Client: The target is the conserved region of a peptidase S24/S26A/S26B protein from Methylococcales.
Target sequence: MPVFPFKINTSDDVLCLSPAIAVFKPAQRPVKYRLPLFAGKVSAGFPSPAADYVDKTLDLNDLLVQKPAATFFVRAQGESMLGAGIHPNDILVVDRSLKPMSGKIVICALNGELTVKRLVFDNQQWKLRAENPVYPDFMLTDELELVVWGVVTNVIHAL
Starting binder, a 63-residue minibinder and the first template: MIWVAFPDKNGYLVIYEVRNKEELRAAYEEHLPEAAPELREDIEEFYEAMSEFFEKFPDFFSQ

Predicted starting complex, target first:
Amino acid sequence: MPVFPFKINTSDDVLCLSPAIAVFKPAQRPVKYRLPLFAGKVSAGFPSPAADYVDKTLDLNDLLVQKPAATFFVRAQGESMLGAGIHPNDILVVDRSLKPMSGKIVICALNGELTVKRLVFDNQQWKLRAENPVYPDFMLTDELELVVWGVVTNVIHAL
Amino acid sequence: MIWVAFPDKNGYLVIYEVRNKEELRAAYEEHLPEAAPELREDIEEFYEAMSEFFEKFPDFFSQ
């Protein structure tokens, strides 16, 4: 077994490599998911064998991603969005190509801090609303700068 | 850490796990040979936006 190190540069093990030399990149395999899509309603009880037939391939890209060069995923933290079905450690699908309109859940910077809130236009005023009654609405005044980094379109609930 | 999706020339999204601006650049540069030619400008614009995102919030993504 060769013991000569082909160490990958990580934050844990290695000083930053020279900017001119990039020998630390690992081979990464593309992740492609092609899943069956059922044409009919899926029963929670006793699915019929005929109802399990698929009529087309489900591509997770098509289901979760609307514009290909605009999507990233982040792990949710905290409980401010529980009412929207977003739990700690869920994966959020974020689309930068969508307009941040009233009713959309956004990942945004407010006072230099990243947060996830629902954007609401109400009574001639923009608000950031948590989907949790414990958290108050935050009123967006003209003096504040809101930077929207993307619209949350989906939640992937992991184990 | 976040996951960033870049489209390839076969119509699939390639998902890269990135923790900082340097890993994002490495993923972008690794992807370019497989990028869909008609989407290269969109991919570059997306990369530049995400690079700024990592620059402004480095501690959020370092885990």
The structures and outcomes discussed here are all computed; none is a laboratory measurement.

Client: The first candidate carries Tyr12Asp, in the binder's second strand, and Phe57Leu, in the loop after its second helix. Which way does predicted binding move?

Consultant: Downward; predicted binding deteriorates, and the template stays as it is. Tyr12 lies against the target's Arg34, which Asp12 scarcely reaches. Phe57 touches the target's Ala109, Leu114 and Trp149, while Leu57 keeps only Leu114. Binder Glu52 also loses Trp149. Trp3 gains Val74 and Glu34 gains a salt bridge with Lys32, but these don't appear to compensate. A smaller, non-aromatic side chain at 57 may cover less of the surface, though the two mutations can't be separated.

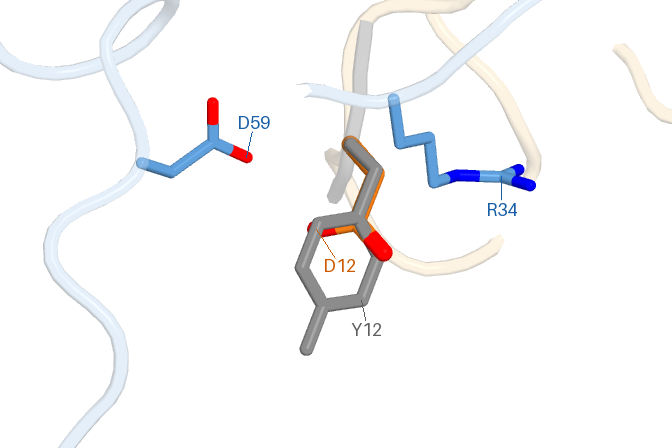
Tyr12Asp on the binder, old side chain gray and new one orange, with the target's Arg34 and Asp59 in blue. In every panel, a dashed line is a polar contact in that particular model; a bond that most other predictions lack is treated as absent in the text.

Client: Next, Tyr12Arg comes with Phe46His, which is in the second helix. What is the predicted consequence for target engagement?

Consultant: Probably stronger engagement, so both mutations enter the template. Arg12 forms a salt bridge with the target's Asp59, despite having Lys32, another positive charge, nearby. Phe46 covers Ala69, Ala70, Thr71, Phe72 and Arg96. His46 gives up Phe72 but keeps the rest, and its side chain hydrogen-bonds to Arg96 and to the backbone of Thr71. The likely benefit is polar bonding added to contact that mostly survives. The pair is tested together, so neither mutation can claim the gain.

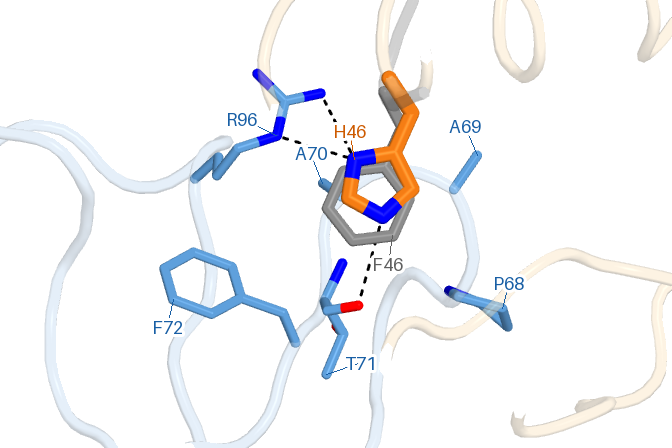
Phe46His on the binder, with the target's Pro68, Ala69, Ala70, Thr71, Phe72 and Arg96.

Client: Phe57His is the only mutation in the next candidate. Would it strengthen how the binder grips the target?

Consultant: No, the predicted grip weakens, and Phe57 stays in the template. Phe57 rests on Ala109, Leu114 and Trp149 of the target. His57 has no lasting contact with the target, and the whole binder is modelled in a different position. A plausible reason is that histidine is more polar than phenylalanine and suits this largely hydrophobic patch less well.

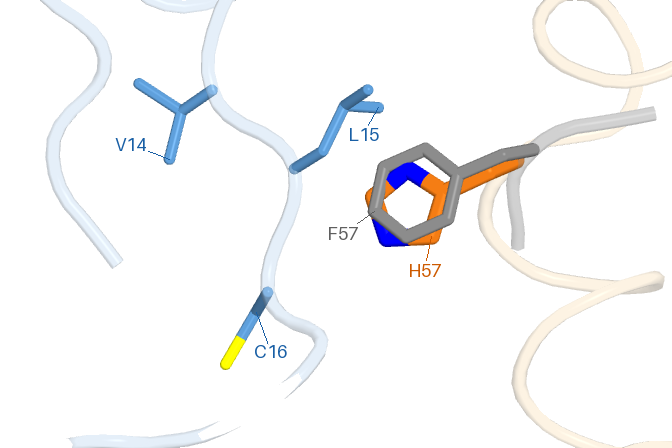
Phe57His on the binder, with the target's Val14, Leu15 and Cys16.

Client: Consider Phe6Trp, in the first strand. If adopted, would it be worth keeping for binding purposes?

Consultant: No, predicted binding declines sharply with it, and the template is unchanged. Phe6 only grazes the target's Pro68, and the model can't place the Trp6 variant reliably. The contacts offer no explanation for so large a drop.

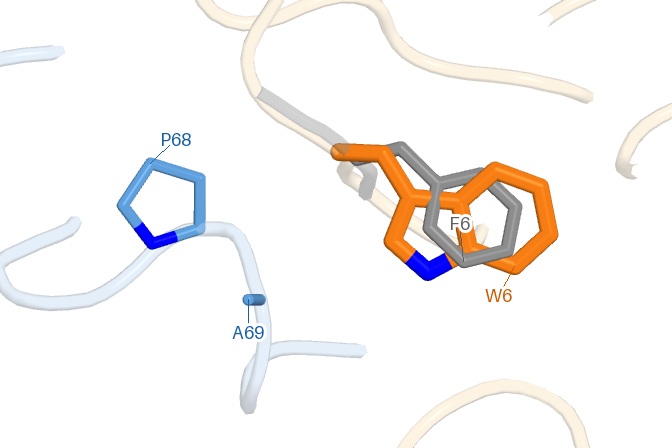
Phe6Trp on the binder, with the target's Pro68 and Ala69.

Client: The next candidate pairs Pro7Asn, in the first strand, with Phe60Tyr, in the C-terminal loop. Does it bind more tightly than the template does?

Consultant: No, far less tightly by prediction, so neither mutation is kept. Pro7 sits against the target's Pro68 and Ala69, and Phe60 against Leu114. In the variant the binder settles elsewhere: the Asn7 side chain hydrogen-bonds to the backbone of Leu140 and touches Thr141, while Tyr60 bonds to Arg96 through its own backbone. The original nonpolar contacts at both positions are gone, which may be the cost. Which mutation matters more is unclear.

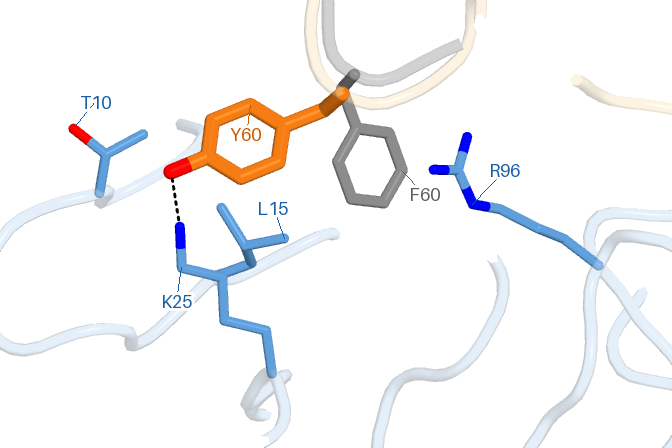
Phe60Tyr on the binder, with the target's Thr10, Leu15, Lys25 and Arg96.

Client: Phe60Tyr appears again, this time with Gly11Ile in the second strand. Which direction does binding take?

Consultant: Sharply downward in the predictions; the template keeps Gly11 and Phe60. Gly11 makes only slight contact with the target's Pro68, whereas Phe60 covers Leu114. No trustworthy placement emerges for the variant, so its new contacts can't be read. Isoleucine is much bulkier than glycine and may not fit there, but the pairing leaves that open.

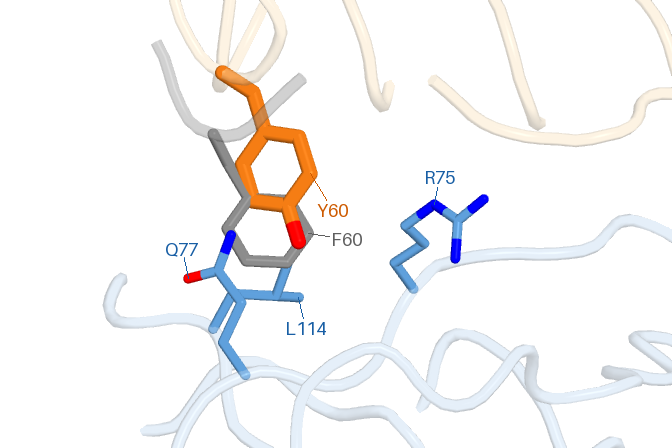
Phe60Tyr on the binder, with the target's Arg75, Gln77 and Leu114.

Client: Now Val4Ile, in the first strand, together with Met50Phe, in the second helix. What consequence is predicted for engagement?

Consultant: Probably much weaker engagement, and the template stays put. Val4 lightly meets the target's Thr71 and Phe72, and Met50 lies on Phe72. Both replacements remain hydrophobic, yet the model finds no dependable position for the binder. The known contacts don't explain the loss or show which mutation causes it.

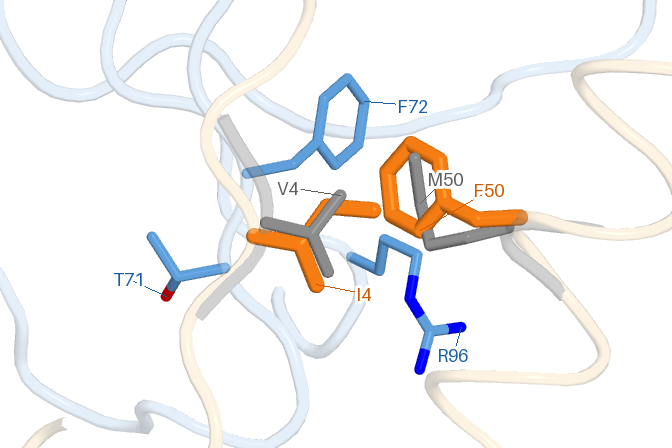
Met50Phe and Val4Ile on the binder, with the target's Thr71, Phe72 and Arg96.

Client: Trp3Glu, in the first strand, comes alone. Would it strengthen the binder's grip?

Consultant: No, it weakens the predicted grip severely, so Trp3 remains. Trp3 covers the target's Phe73, Arg75 and Ile91, and its backbone pairs with that of Phe73. With Glu3 the complex has no reliable modelled arrangement. The likely problem is the exchange of a large aromatic surface for a charged side chain beside Phe73 and Ile91.

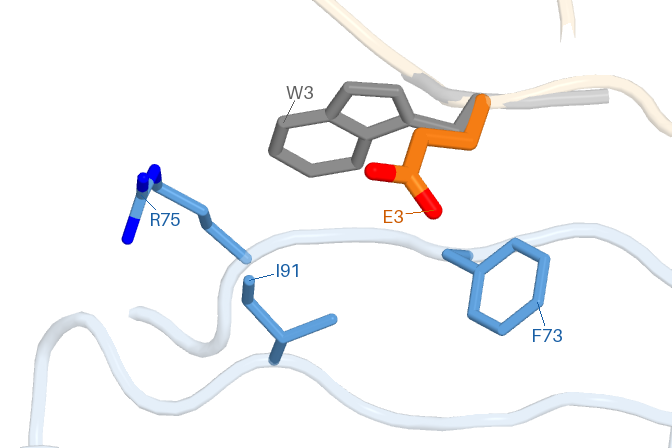
Trp3Glu on the binder, with the target's Phe73, Arg75 and Ile91.

Client: If Phe53Arg, in the second helix, were adopted, would it be worth keeping?

Consultant: No, predicted binding declines with it, and the template retains Phe53. That phenylalanine touches the target's Phe72, Leu114 and Trp149. Arg53 holds on to Trp149 alone, in a different overall pose. A positive charge probably suits the hydrophobic Phe72 and Leu114 poorly.

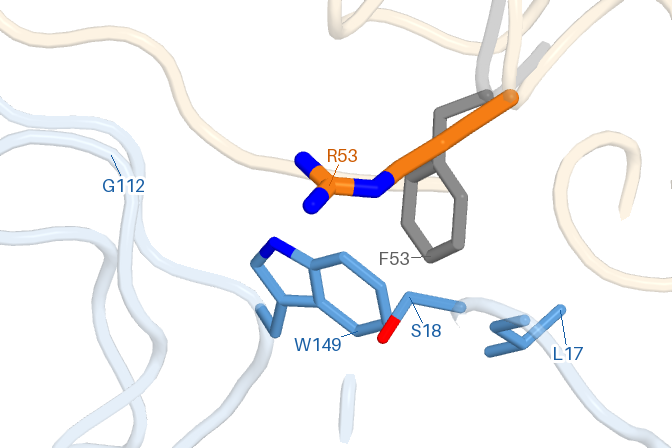
Phe53Arg on the binder, with the target's Leu17, Ser18, Gly112 and Trp149.

Client: Ile2Leu is a small change in the first strand. Does the variant bind more tightly than the template?

Consultant: No, less tightly by prediction, and Ile2 stays. Both Ile2 and Leu2 rest on the target's Val74. The binder shifts, and Glu30 loses its contact with Pro26. The contacts give little else to account for the decline.

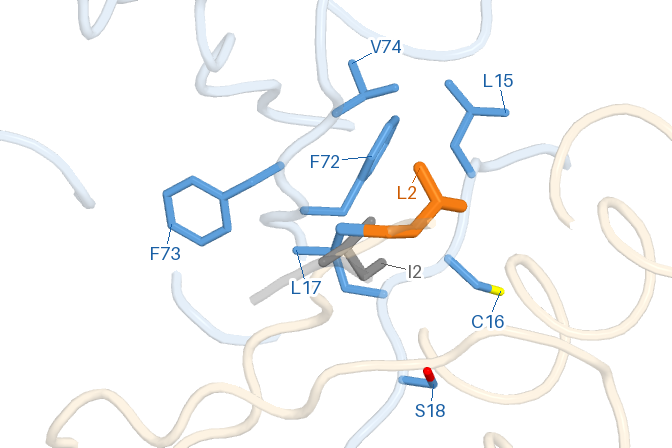
Ile2Leu on the binder, with the target's Leu15, Cys16, Leu17, Ser18, Phe72, Phe73 and Val74.

Client: Another pair: Val14Leu, in the second strand, and Glu45Gln, in the second helix. Which way does binding go?

Consultant: Downward, as predicted, so the template carries neither. Position 14 only skims the target's Pro30 before and after. Glu45 has a salt bridge with Arg96, while Gln45 hardly meets it. Ala5 also loses Pro68, and Glu30 loses Pro26. Removing the negative charge that pairs with Arg96 may contribute, though the mutations aren't tested separately.

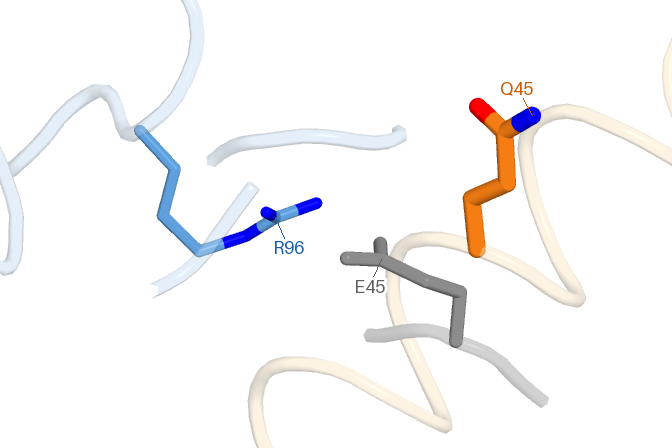
Glu45Gln on the binder, with the target's Arg96.

Client: Leu13Ser, in the second strand, accompanies Phe60Tyr. What happens to predicted engagement?

Consultant: It probably becomes much weaker, and the template is unchanged. Leu13 lies on the target's Asn61, Val65 and Pro68, and Phe60 on Leu114. The variant can't be positioned with confidence, so no replacement contacts are dependable. Both mutations add a hydroxyl group where the old side chain is purely hydrophobic, a possible cause that can't be assigned to either one.

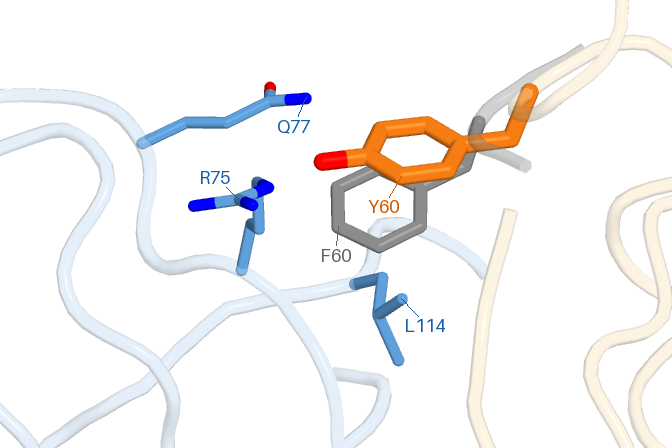
Phe60Tyr on the binder, with the target's Arg75, Gln77 and Leu114.

Client: Position 53 comes up again, now as Phe53Met alone. Would it strengthen the grip?

Consultant: Yes, it strengthens predicted binding, and Met53 joins the template. It keeps all three of Phe53's target contacts: Phe72, Leu114 and Trp149. Tyr16 and Glu30 let go of Pro26, while Arg12 moves away from the like charge of Lys32. Methionine is hydrophobic, so it plausibly suits this patch where arginine doesn't. Why it surpasses phenylalanine isn't evident from the contacts.

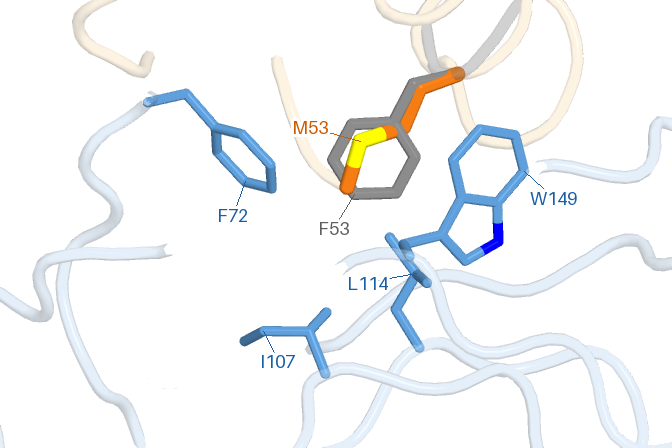
Phe53Met on the binder, with the target's Phe72, Ile107, Leu114 and Trp149.

Client: Leu13Ala and Glu45Asp form the next candidate. Is it worth keeping for binding purposes?

Consultant: Yes, predicted binding improves, and the template adopts both. Ala13 still touches the target's Val65 and Pro68, and its backbone now hydrogen-bonds to Asn61. Residue 45 only brushes Arg96, as glutamate or as aspartate. Elsewhere, the His46 side chain gains a bond to the backbone of Ala69. The smaller alanine may allow a closer approach, but the gain belongs to the pair.

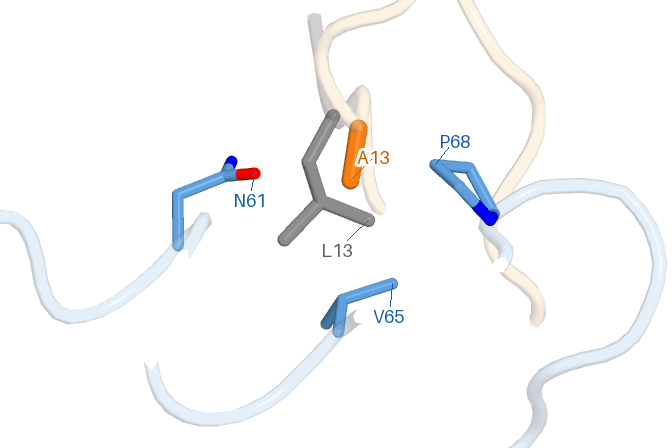
Leu13Ala on the binder, with the target's Asn61, Val65 and Pro68.

Client: Val14Gln, in the second strand, is combined with Gln63Val, at the C-terminal end. Does this variant bind more tightly than the template?

Consultant: Yes, more tightly by prediction, and both mutations are carried forward. Position 14 has no lasting target contact in either form. Gln63 has none either, but Val63 reaches Val74, Ile107, Leu114, Thr115 and Val116, and pairs backbone to backbone with Arg75. Neighbouring Ser62 now touches Arg75 and Gln77 and hydrogen-bonds to Gln77, while His46 loses its bond to Ala69. A hydrophobic side chain probably suits this mostly nonpolar site, although the pair isn't split.

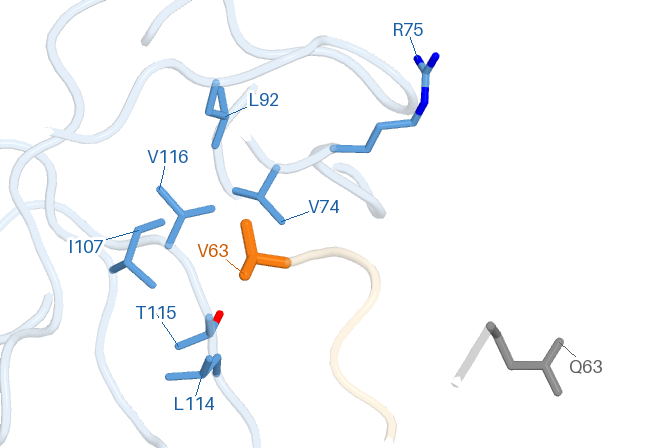
Gln63Val on the binder, with the target's Val74, Arg75, Leu92, Ile107, Leu114, Thr115 and Val116.

Client: Gly11Phe and His46Ile are made together. In which direction does binding change?

Consultant: Strongly downward in the predictions, so the template keeps Gly11 and His46. Gly11 just grazes the target's Pro68. His46 contacts Ala69, Ala70, Thr71 and Arg96, with side-chain hydrogen bonds to Arg96 and to Thr71's backbone. The variant has no reliable pose. Isoleucine's side chain can't form those hydrogen bonds, which may hurt, but bulk at position 11 could matter as well.

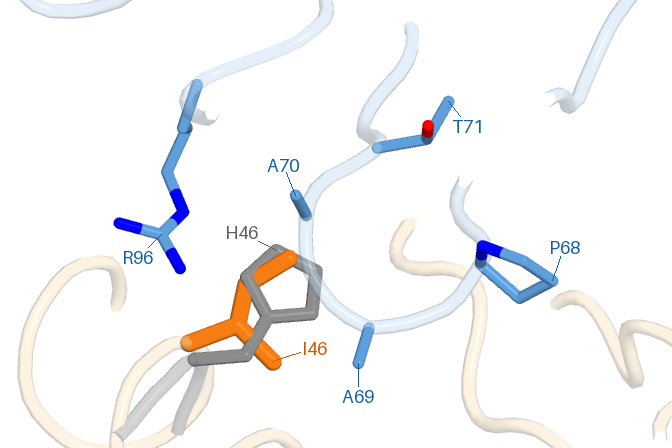
His46Ile on the binder, with the target's Pro68, Ala69, Ala70, Thr71 and Arg96.

Client: Ser62Trp sits in the C-terminal loop. What is its predicted consequence?

Consultant: Probably no change in engagement, and the template keeps Ser62. Both residues touch the target's Arg75 and Gln77, but Trp62 loses the hydrogen bond to Gln77. Its larger surface may offset that loss.

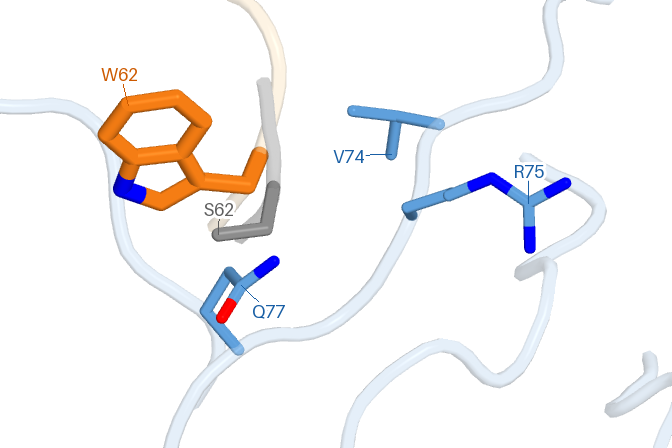
Ser62Trp on the binder, with the target's Val74, Arg75 and Gln77.

Client: Arg12Phe, in the second strand, is joined by Phe60Leu, in the C-terminal loop. Would they strengthen the grip?

Consultant: No, the predicted grip weakens, and neither is adopted. Arg12 has salt bridges with the target's Asp59 and Asp62 and also touches Asn61; Phe12 lies on Lys32 instead. Phe60 meets Val74 and Leu114, while Leu60 retains only Leu114. Glu34 gains a salt bridge with Arg29. Losing the positive charge opposite two aspartates is a likely cost, but the share due to Leu60 is unknown.

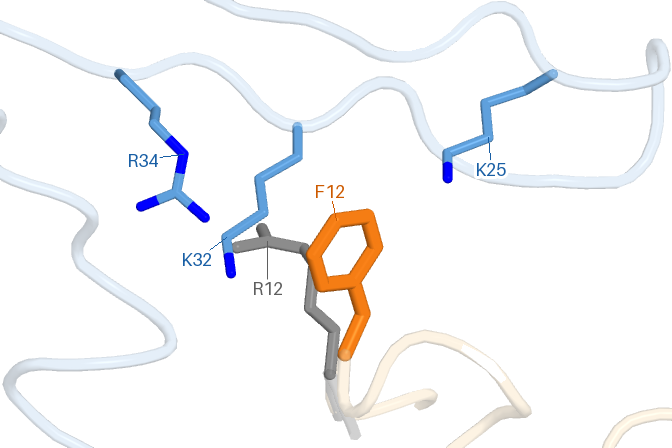
Arg12Phe on the binder, with the target's Lys25, Lys32 and Arg34.

Client: Which design finishes as the overall best?

Consultant: The one completed by Val14Gln and Gln63Val. It also carries Tyr12Arg, Leu13Ala, Glu45Asp, Phe46His and Phe53Met. It is predicted to be far better than the starting binder, with a confidently modelled interface.
Final binder sequence: MIWVAFPDKNGRAQIYEVRNKEELRAAYEEHLPEAAPELREDIEDHYEAMSEMFEKFPDFFSV

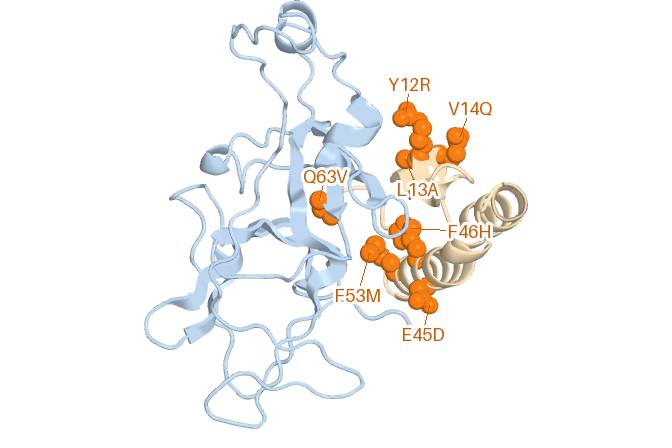
The whole final complex, target pale blue and binder pale orange, with the side chains that differ from the start as orange spheres.

Client: What does this target want from a binder?

Consultant: The predictions favor a hydrophobic core edged with selected polar contacts. In the first strand, keep Trp3 over Phe73, Arg75 and Ile91; glutamate there is severely unfavorable. Keep Ile2 as well, since even leucine is predicted to be worse, and Phe6, where tryptophan fails for unclear reasons.

Near Phe72, Leu114 and Trp149, position 53 favors methionine over phenylalanine and disfavors arginine. Position 57 favors phenylalanine: histidine alone is worse, and leucine is worse in a pair. Val63 appears to extend this hydrophobic contact, while position 62 tolerates serine or tryptophan.

At the edges, Arg12 suits Asp59 and Asp62, and His46 suits Thr71 and Arg96. Ala13 fits beside Val65 and Pro68. These three preferences rest on paired mutations, so they are less certain.

Be wary of bulk at Gly11 and of replacing Pro7 or Phe60. Those changes always fare worse here, but never alone, so the blame remains shared.